Designing a minibinder against a Regulator of ribonuclease activity B domain

The surface this binder covers combines an acidic strand near the target's C-terminus, a neighbouring helix with both hydrophobic and acidic side chains, and a loop carrying a glutamate and a phenylalanine. The target is a Regulator of ribonuclease activity B domain-containing protein from Alteromonadaceae, and the binder has 83 residues. Every structure and outcome here is computed, and none has been tested experimentally.

Target sequence: MLGIDTFPEDDQTSQILAEMAESGIDLSQEMKIDFIGAFEFKETAEEAIKIVESLVISGRQFETVKLAKPEFGGGVELIASLTLVPTQEVITEIDDAFTTCIENLRGYSDGWGVELEM

Starting binder: MSRRLSYEELLEIFKGDPELERLARRFYRLAEKNYRTGRIQVVKLFREYYEILRAMREKNYPEEIIEGFEEYRKEIHRVLFNQ

This is the structural model for those sequences.
């Protein structure tokens, strides 16, 4: 089928959320969401922490912003986390603002993820 | 009814195709890391899955094999989200 196999929807966030729900995740509950940026240099990532901590997106701020070493490859990851109910609109709004911020600081946005309770 | 492929079966199917073998190993390593840490990088998982799917379709893999890969990916997601 033309549109199904060769035309991924631009709204990948909705697809990802649907797959999470199909896997048994209750999307009506607050979850800890991580937004991940990648930086080549640690100094640049360290400077970015305060700027990312200061972001306010529709009244929300990140609860934690920290650096981590990537498991593969070099550079530094910046992980900005907050707890929210993960709707497509909210995730997209924060992802757009985070991505713009990270790219202005010479990093790259590496997507978002979910932290599960252990 | 589609039979789910295992990781080892995928590597055997992709034998002789360095790009798909590399992508399959990369996806497996990402899933393993996410399982270990409890931090599920959902966008990155989706992105890497789609890259494999696209490459398989471009190389005209049989539909039965593509369906088997899709079942493998669904099981990975189920395991990750139901720890």
């Amino acid at each position: 089928m033309l549109g199904i196999d060769t035309f991924p929807e631009d709204d990948q966030t909705s697809q990802i959320l649907a797959e999470m729900a199909e896997s048994g995740i209750d999307l009506s509950q607050e979850m800890k969401i991580d937004f991940i940026g990648a930086f080549e240099f640690k100094e640049t990532a360290e400077e970015a922490i305060k700027i990312v901590e200061s972001l306010v997106i529709s009244g929300r701020q990140f609860e934690t912003v920290k650096l981590a070493k990537p498991e593969f490859g070099g550079g530094v990851e910046l992980i900005a986390s907050l707890t929210l109910v993960p709707t497509q609109e909210v995730i997209t709004e924060i992802d757009d603002a985070f991505t713009t911020c990270i790219e202005n600081l010479r990093g790259y946005s590496d997507g978002w993820g979910v932290e599960l309770e252990m | 009814m589609s039979r789910r492929l295992s990781y080892e079966e995928l590597l055997e199917i992709f034998k002789g195709d360095p790009e798909l073998e590399r992508l399959a190993r990369r996806f497996y390593r990402l899933a393993e890391k996410n399982y270990r840490t409890g931090r599920i990088q959902v966008v990155k998982l989706f992105r890497e899955y789609y890259e494999i799917l696209r490459a398989m379709r471009e190389k005209n893999y049989p539909e039965e094999i593509i369906e088997g890969f899709e079942e493998y990916r669904k099981e990975i997601h189920r395991v990750l989200f139901n720890q």

At the start, binder residues 38 to 43 run alongside the target strand, making backbone hydrogen bonds to its Trp112, Val114 and Leu116. The binder's third and fourth helices meet the target helix, while its second reaches the target's Glu71 and Phe72. Each variant is compared with the baseline, the best design up to that point, and all edits are in the binder.

Q83R replaces the terminal glutamine, which only grazes the target's Leu116 and Met118. Predicted binding is unchanged. The arginine merely brushes target Glu117 and Met118, probably too loosely to matter.

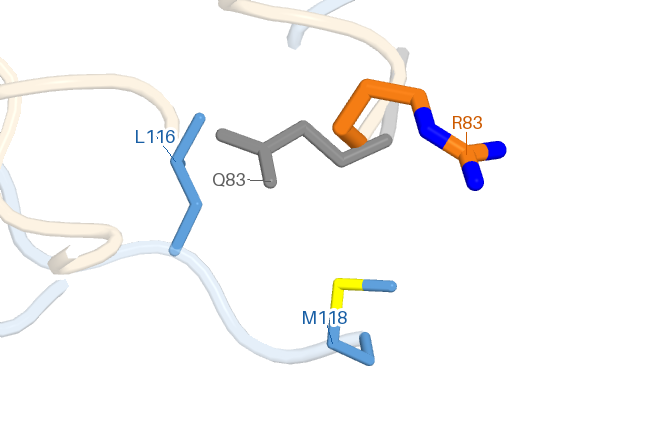
Q83R near target Leu116 and Met118, with the old side chain gray, the new one orange and target residues blue. In every panel, a dashed line is a polar contact in that particular model; the description keeps to bonds found in a majority of the models.

K33R changes a second-helix lysine that rests against the target's Glu71. The modelled interaction holds steady. Arginine keeps that contact and adds a salt bridge to target Glu77, which may be worth little if water competes for both charges.

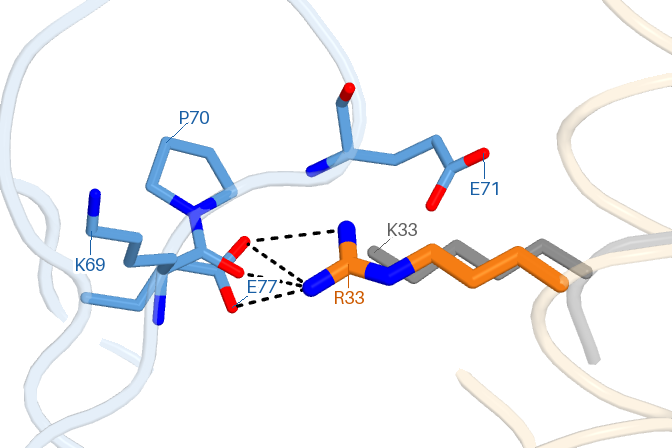
K33R beside target Lys69, Pro70, Glu71 and Glu77.

R36A removes an arginine on the same helix that forms a salt bridge with target Glu71. The variant is neither a better nor a poorer predicted binder. Alanine has only a faint contact with target Met118, so the bridge appears dispensable.

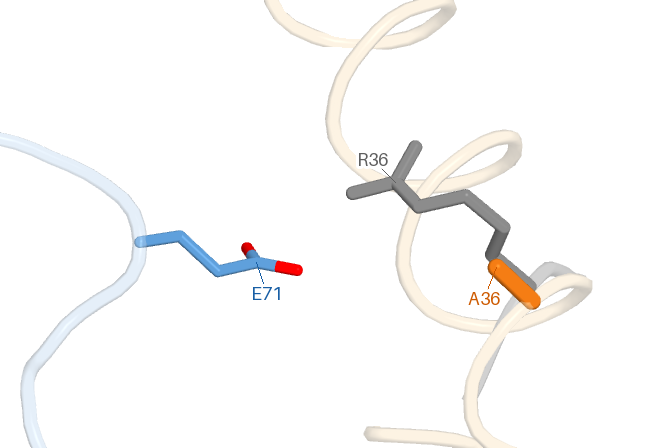
R36A with target Glu71.

R57Q alters a third-helix arginine that has no persistent contact with the target. The modelled interaction stays level. Glutamine finds no partner either, and a new contact between binder Val42 and target Met20 brings no evident benefit.

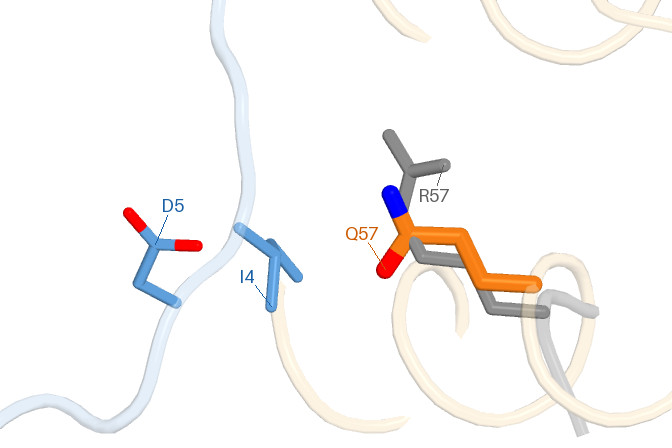
R57Q with target Ile4 and Asp5.

F81R replaces a fourth-helix phenylalanine lying against the target's Met20, Ser23 and Ile25. This variant is a better predicted binder and becomes the baseline. Arginine touches target Ser23 and hydrogen bonds to the backbone of Glu22. The binder also shifts along the target strand: its Gly38 now pairs with Met118 instead of Leu116, and its Ile40 pairs with Leu116, while its Arg39 loses a salt bridge to Asp34 but escapes the like charge of Lys66. Arginine plausibly suits the end of an acidic helix, though its own contribution cannot be separated from the rearrangement.

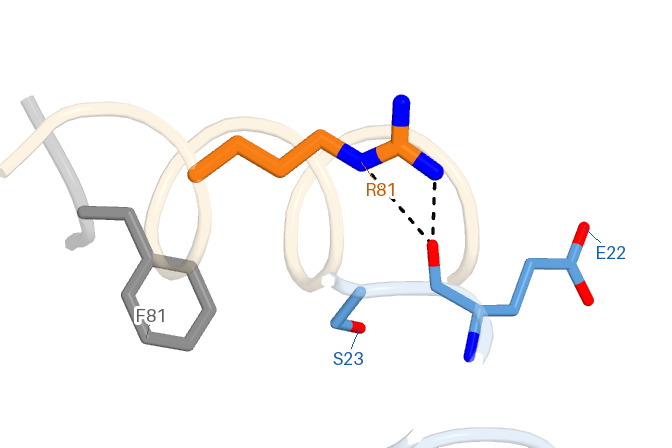
F81R beside target Glu22 and Ser23, with the old binder overlaid on the new pose.

R81W exchanges that arginine, with its contacts to target Glu22 and Ser23, for a large aromatic residue. Predicted binding is comparable, and Arg81 stays. Tryptophan nestles among the target's Met20, Ile25, Val114 and Leu116, and the pose shifts, returning binder Gly38 to target Leu116. Broad hydrophobic contact may make up for the lost hydrogen bond. Evidently neither a positive charge here nor the new strand pairing is essential.

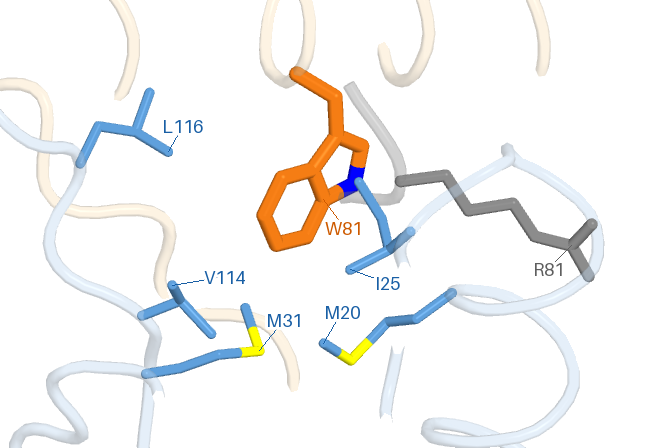
R81W among target Met20, Ile25, Met31, Val114 and Leu116, with the old binder overlaid on the new pose.

L30I swaps a second-helix leucine that makes no lasting target contact for its isomer. The modelled interaction is no different. Isoleucine also stays off the interface, although binder Leu80 picks up a contact with target Ile25.

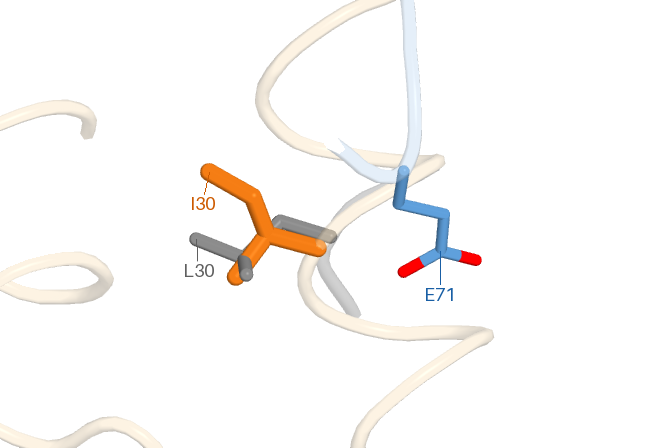
L30I with target Glu71.

R26Y changes another second-helix residue without a regular partner on the target. The variant matches the baseline as a predicted binder. Tyrosine reaches target Phe72, and binder Leu80 again meets target Ile25, but an aromatic contact at this edge seems to add little.

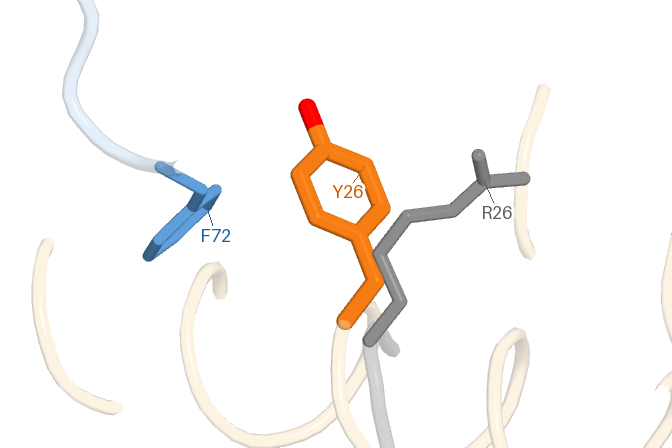
R26Y beside target Phe72.

R29E reverses the charge of an arginine that leans on target Phe72. The modelled interaction is unaffected. Glutamate keeps the contact, which suggests that it depends on the side chain's carbon atoms more than on its charge.

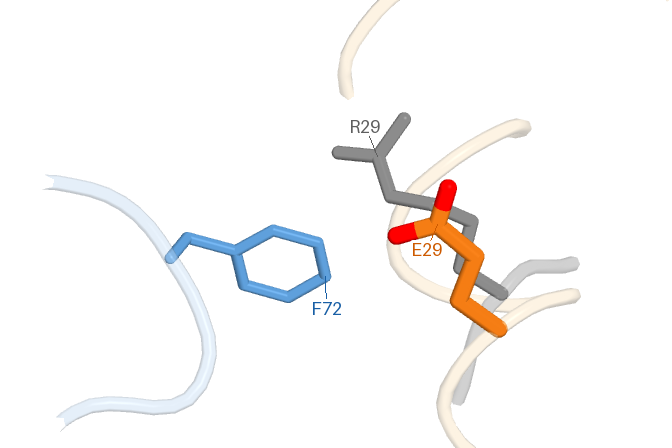
R29E beside target Phe72.

F46Q replaces a third-helix phenylalanine that sits against Ile16 and Glu19 of the target helix. The modelled interaction gets much weaker. Glutamine still touches target Ile16 and hydrogen bonds to Gln12, but the pose moves, binder Gly38 slips back to target Leu116, and binder Arg39 loses its salt bridge to Glu115. A flexible polar side chain probably cannot replace the ring as a support against the helix.

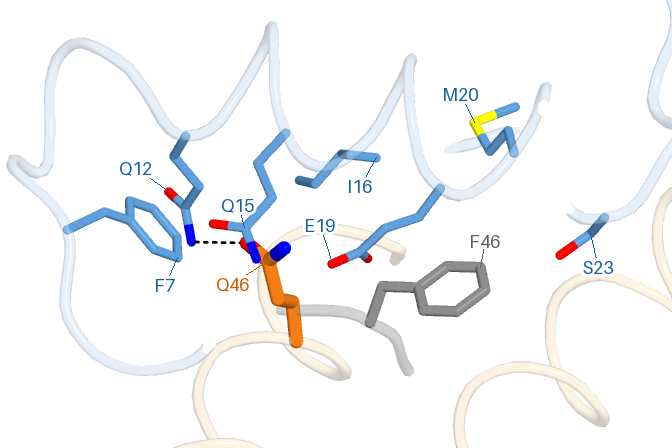
F46Q with target Phe7, Gln12, Gln15, Ile16, Glu19, Met20 and Ser23.

Q83R is now tried on the baseline carrying Arg81, where the terminal glutamine lies against target Met118. The result is a better predicted binder, and the edit is carried forward alongside F81R. Arginine contacts both Leu116 and Met118 of the target, and binder Leu80 meets target Ile25, a contact also seen in variants that gained nothing. The shifted pose probably lets the long side chain lie across the end of the strand, which would explain why the same edit was neutral earlier.

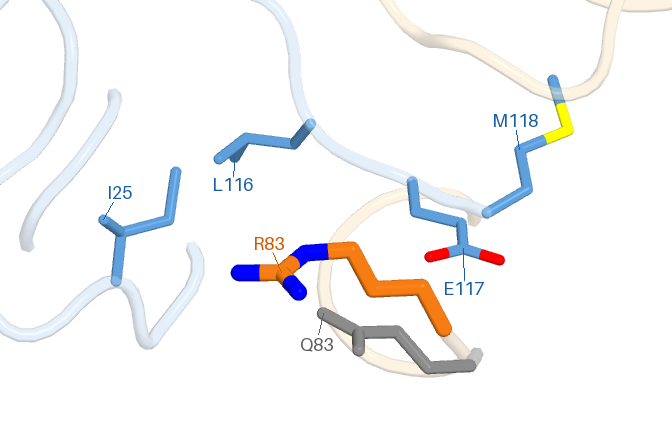
Q83R with target Ile25, Leu116, Glu117 and Met118.

R26H returns to the second-helix arginine that has no steady hold on the target. Predicted binding does not move. Like tyrosine, histidine reaches target Phe72 without apparent reward.

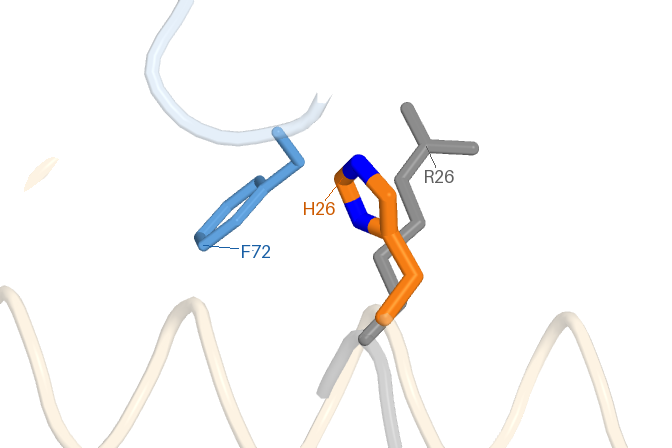
R26H beside target Phe72.

F46K puts lysine in place of the phenylalanine, which in this baseline rests against target Glu19. The variant is a far poorer predicted binder. Lysine touches target Ile16 and forms a salt bridge with Glu19, yet the pose shifts, the strand pairing slips back, and binder Arg39 again loses target Glu115. As with glutamine, a new polar bond seems a poor substitute for the ring's rigid, hydrophobic bulk.

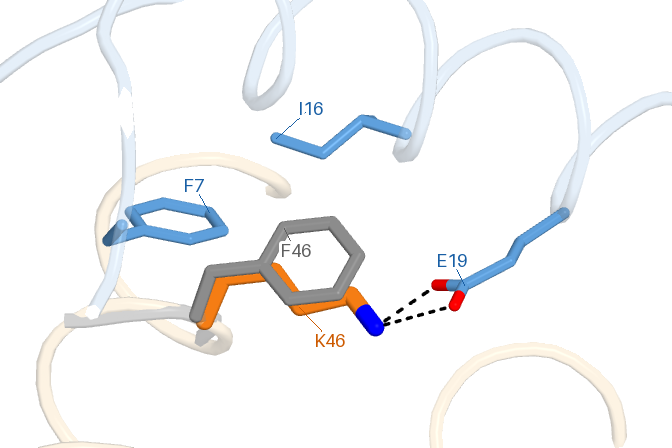
F46K with target Phe7, Ile16 and Glu19, with the old binder overlaid on the new pose.

Y50T shortens a tyrosine, one helical turn further on, that lies against target Gln15 and Glu19 and hydrogen bonds to the latter. The modelled interaction gets weaker. Threonine makes no sustained target contact, and binder Arg47 loses its hydrogen bond to the backbone of target Asp110. The short side chain presumably cannot span the gap, though ring and hydroxyl are lost together and their roles cannot be separated.

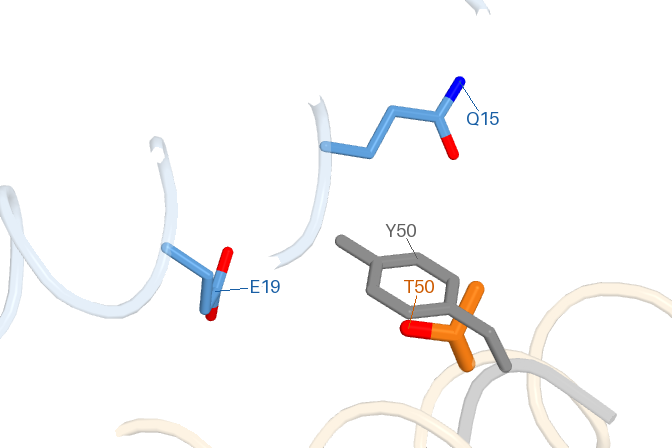
Y50T with target Gln15 and Glu19.

Q41H changes a glutamine in the binder's strand that touches target Glu115. Predicted binding remains about the same. Histidine preserves the contact, while the bond from binder Arg47 to target Asp110 disappears. Losing that bond is therefore unlikely to explain the Y50T result.

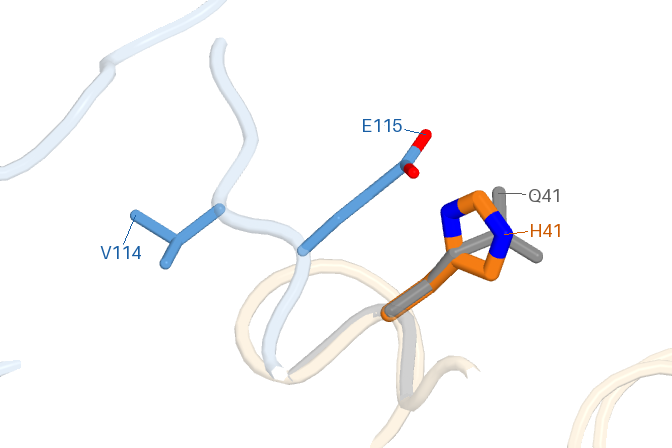
Q41H beside target Val114 and Glu115.

S6T adds a methyl group to a serine near the binder's N-terminus, away from the target. The modelled interaction is unaltered, and threonine likewise touches nothing on the target.

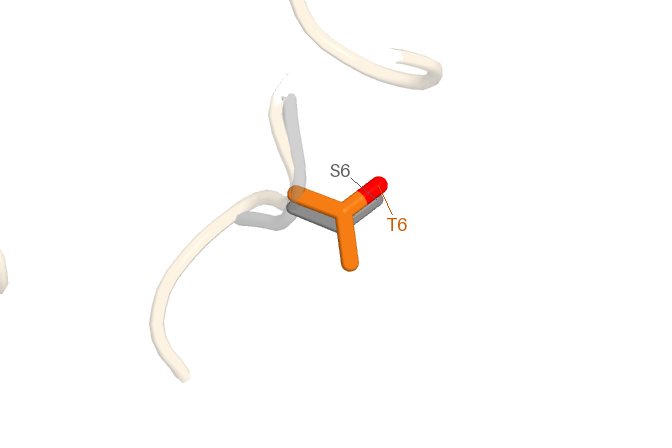
S6T, with no target residue close enough to be drawn.

R39K replaces the strand arginine that forms a salt bridge with target Glu115. The variant is an equivalent predicted binder. Lysine retains the bridge and also touches target Glu117, while binder Gln41 loses contact with Glu115.

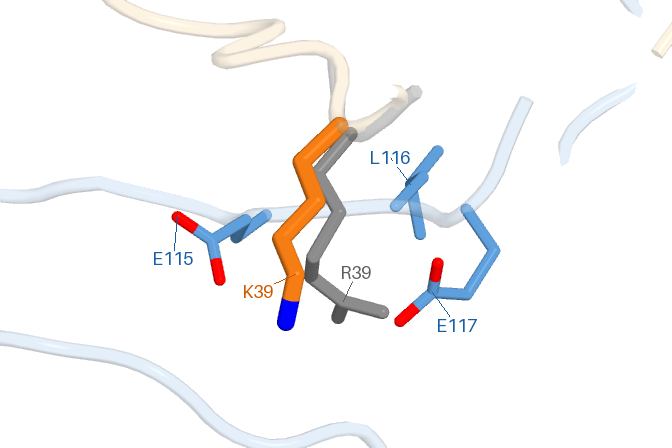
R39K beside target Glu115, Leu116 and Glu117.

R39Q removes the charge from the same arginine, the partner of target Glu115. Again the modelled interaction holds. Glutamine touches target Glu117 and makes no salt bridge, so losing this bridge probably does not explain the results at binder position 46.

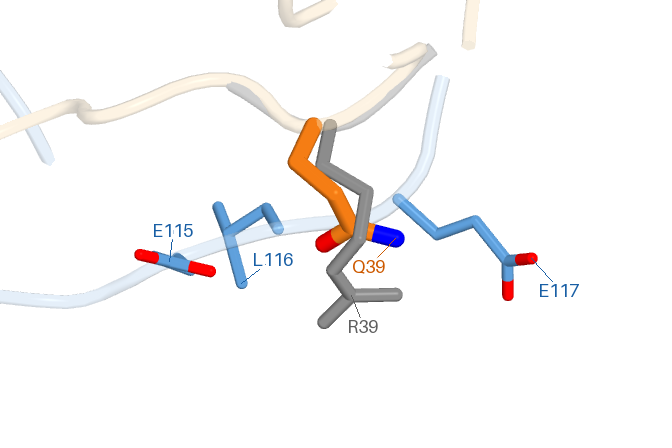
R39Q beside target Glu115, Leu116 and Glu117.

A31G strips the side chain from a second-helix alanine with no stable target contact. Predicted binding stays where it was. Glycine makes no contact either, and its usual cost to helix stability does not show here.

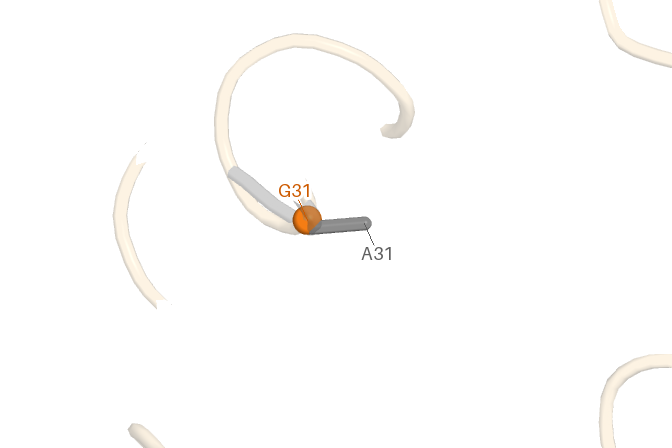
A31G, with no target residue close enough to be drawn.

The best design overall is F81R+Q83R, a much better predicted binder than the starting design, with a confidently modelled interface.

Final binder: MSRRLSYEELLEIFKGDPELERLARRFYRLAEKNYRTGRIQVVKLFREYYEILRAMREKNYPEEIIEGFEEYRKEIHRVLRNR

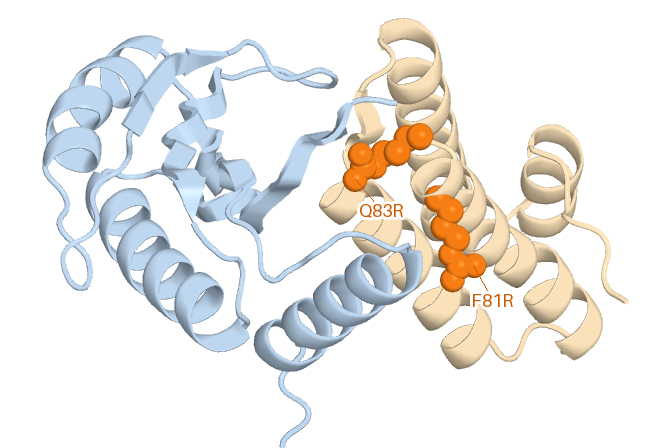
The whole final complex, with the target pale blue, the binder pale orange and the side chains that differ from the start as orange spheres.

The predictions favor a binder that pairs with the target strand while covering the adjacent helix. In the final model, binder Gly38, Ile40 and Val42 make backbone hydrogen bonds to target Met118, Leu116 and Val114, and binder Val42 and Val43 provide hydrophobic contact with target Ile16, Met20, Trp112 and Leu116. Binder Arg73 and His77 supply polar partners for target Glu19. None of these binder positions was edited, so their value is inferred from the structure alone.

The clearest preference is for aromatic side chains facing the target helix: phenylalanine at binder position 46 and tyrosine at 50, both against target Glu19. At position 81, the predictions favor arginine reaching the end of that helix, with tryptophan about as good in the nearby hydrophobic patch. Arginine at 83, across target Leu116 and Met118, helps in the design that already carries Arg81.

They argue against trading the ring at 46 for a flexible polar or charged side chain, even one that gains a bond, and against shortening position 50. Extra contacts around the target's Glu71 and Phe72 loop bring no predicted gain, and the salt bridges from binder positions 36 and 39 can each be given up without a predicted cost.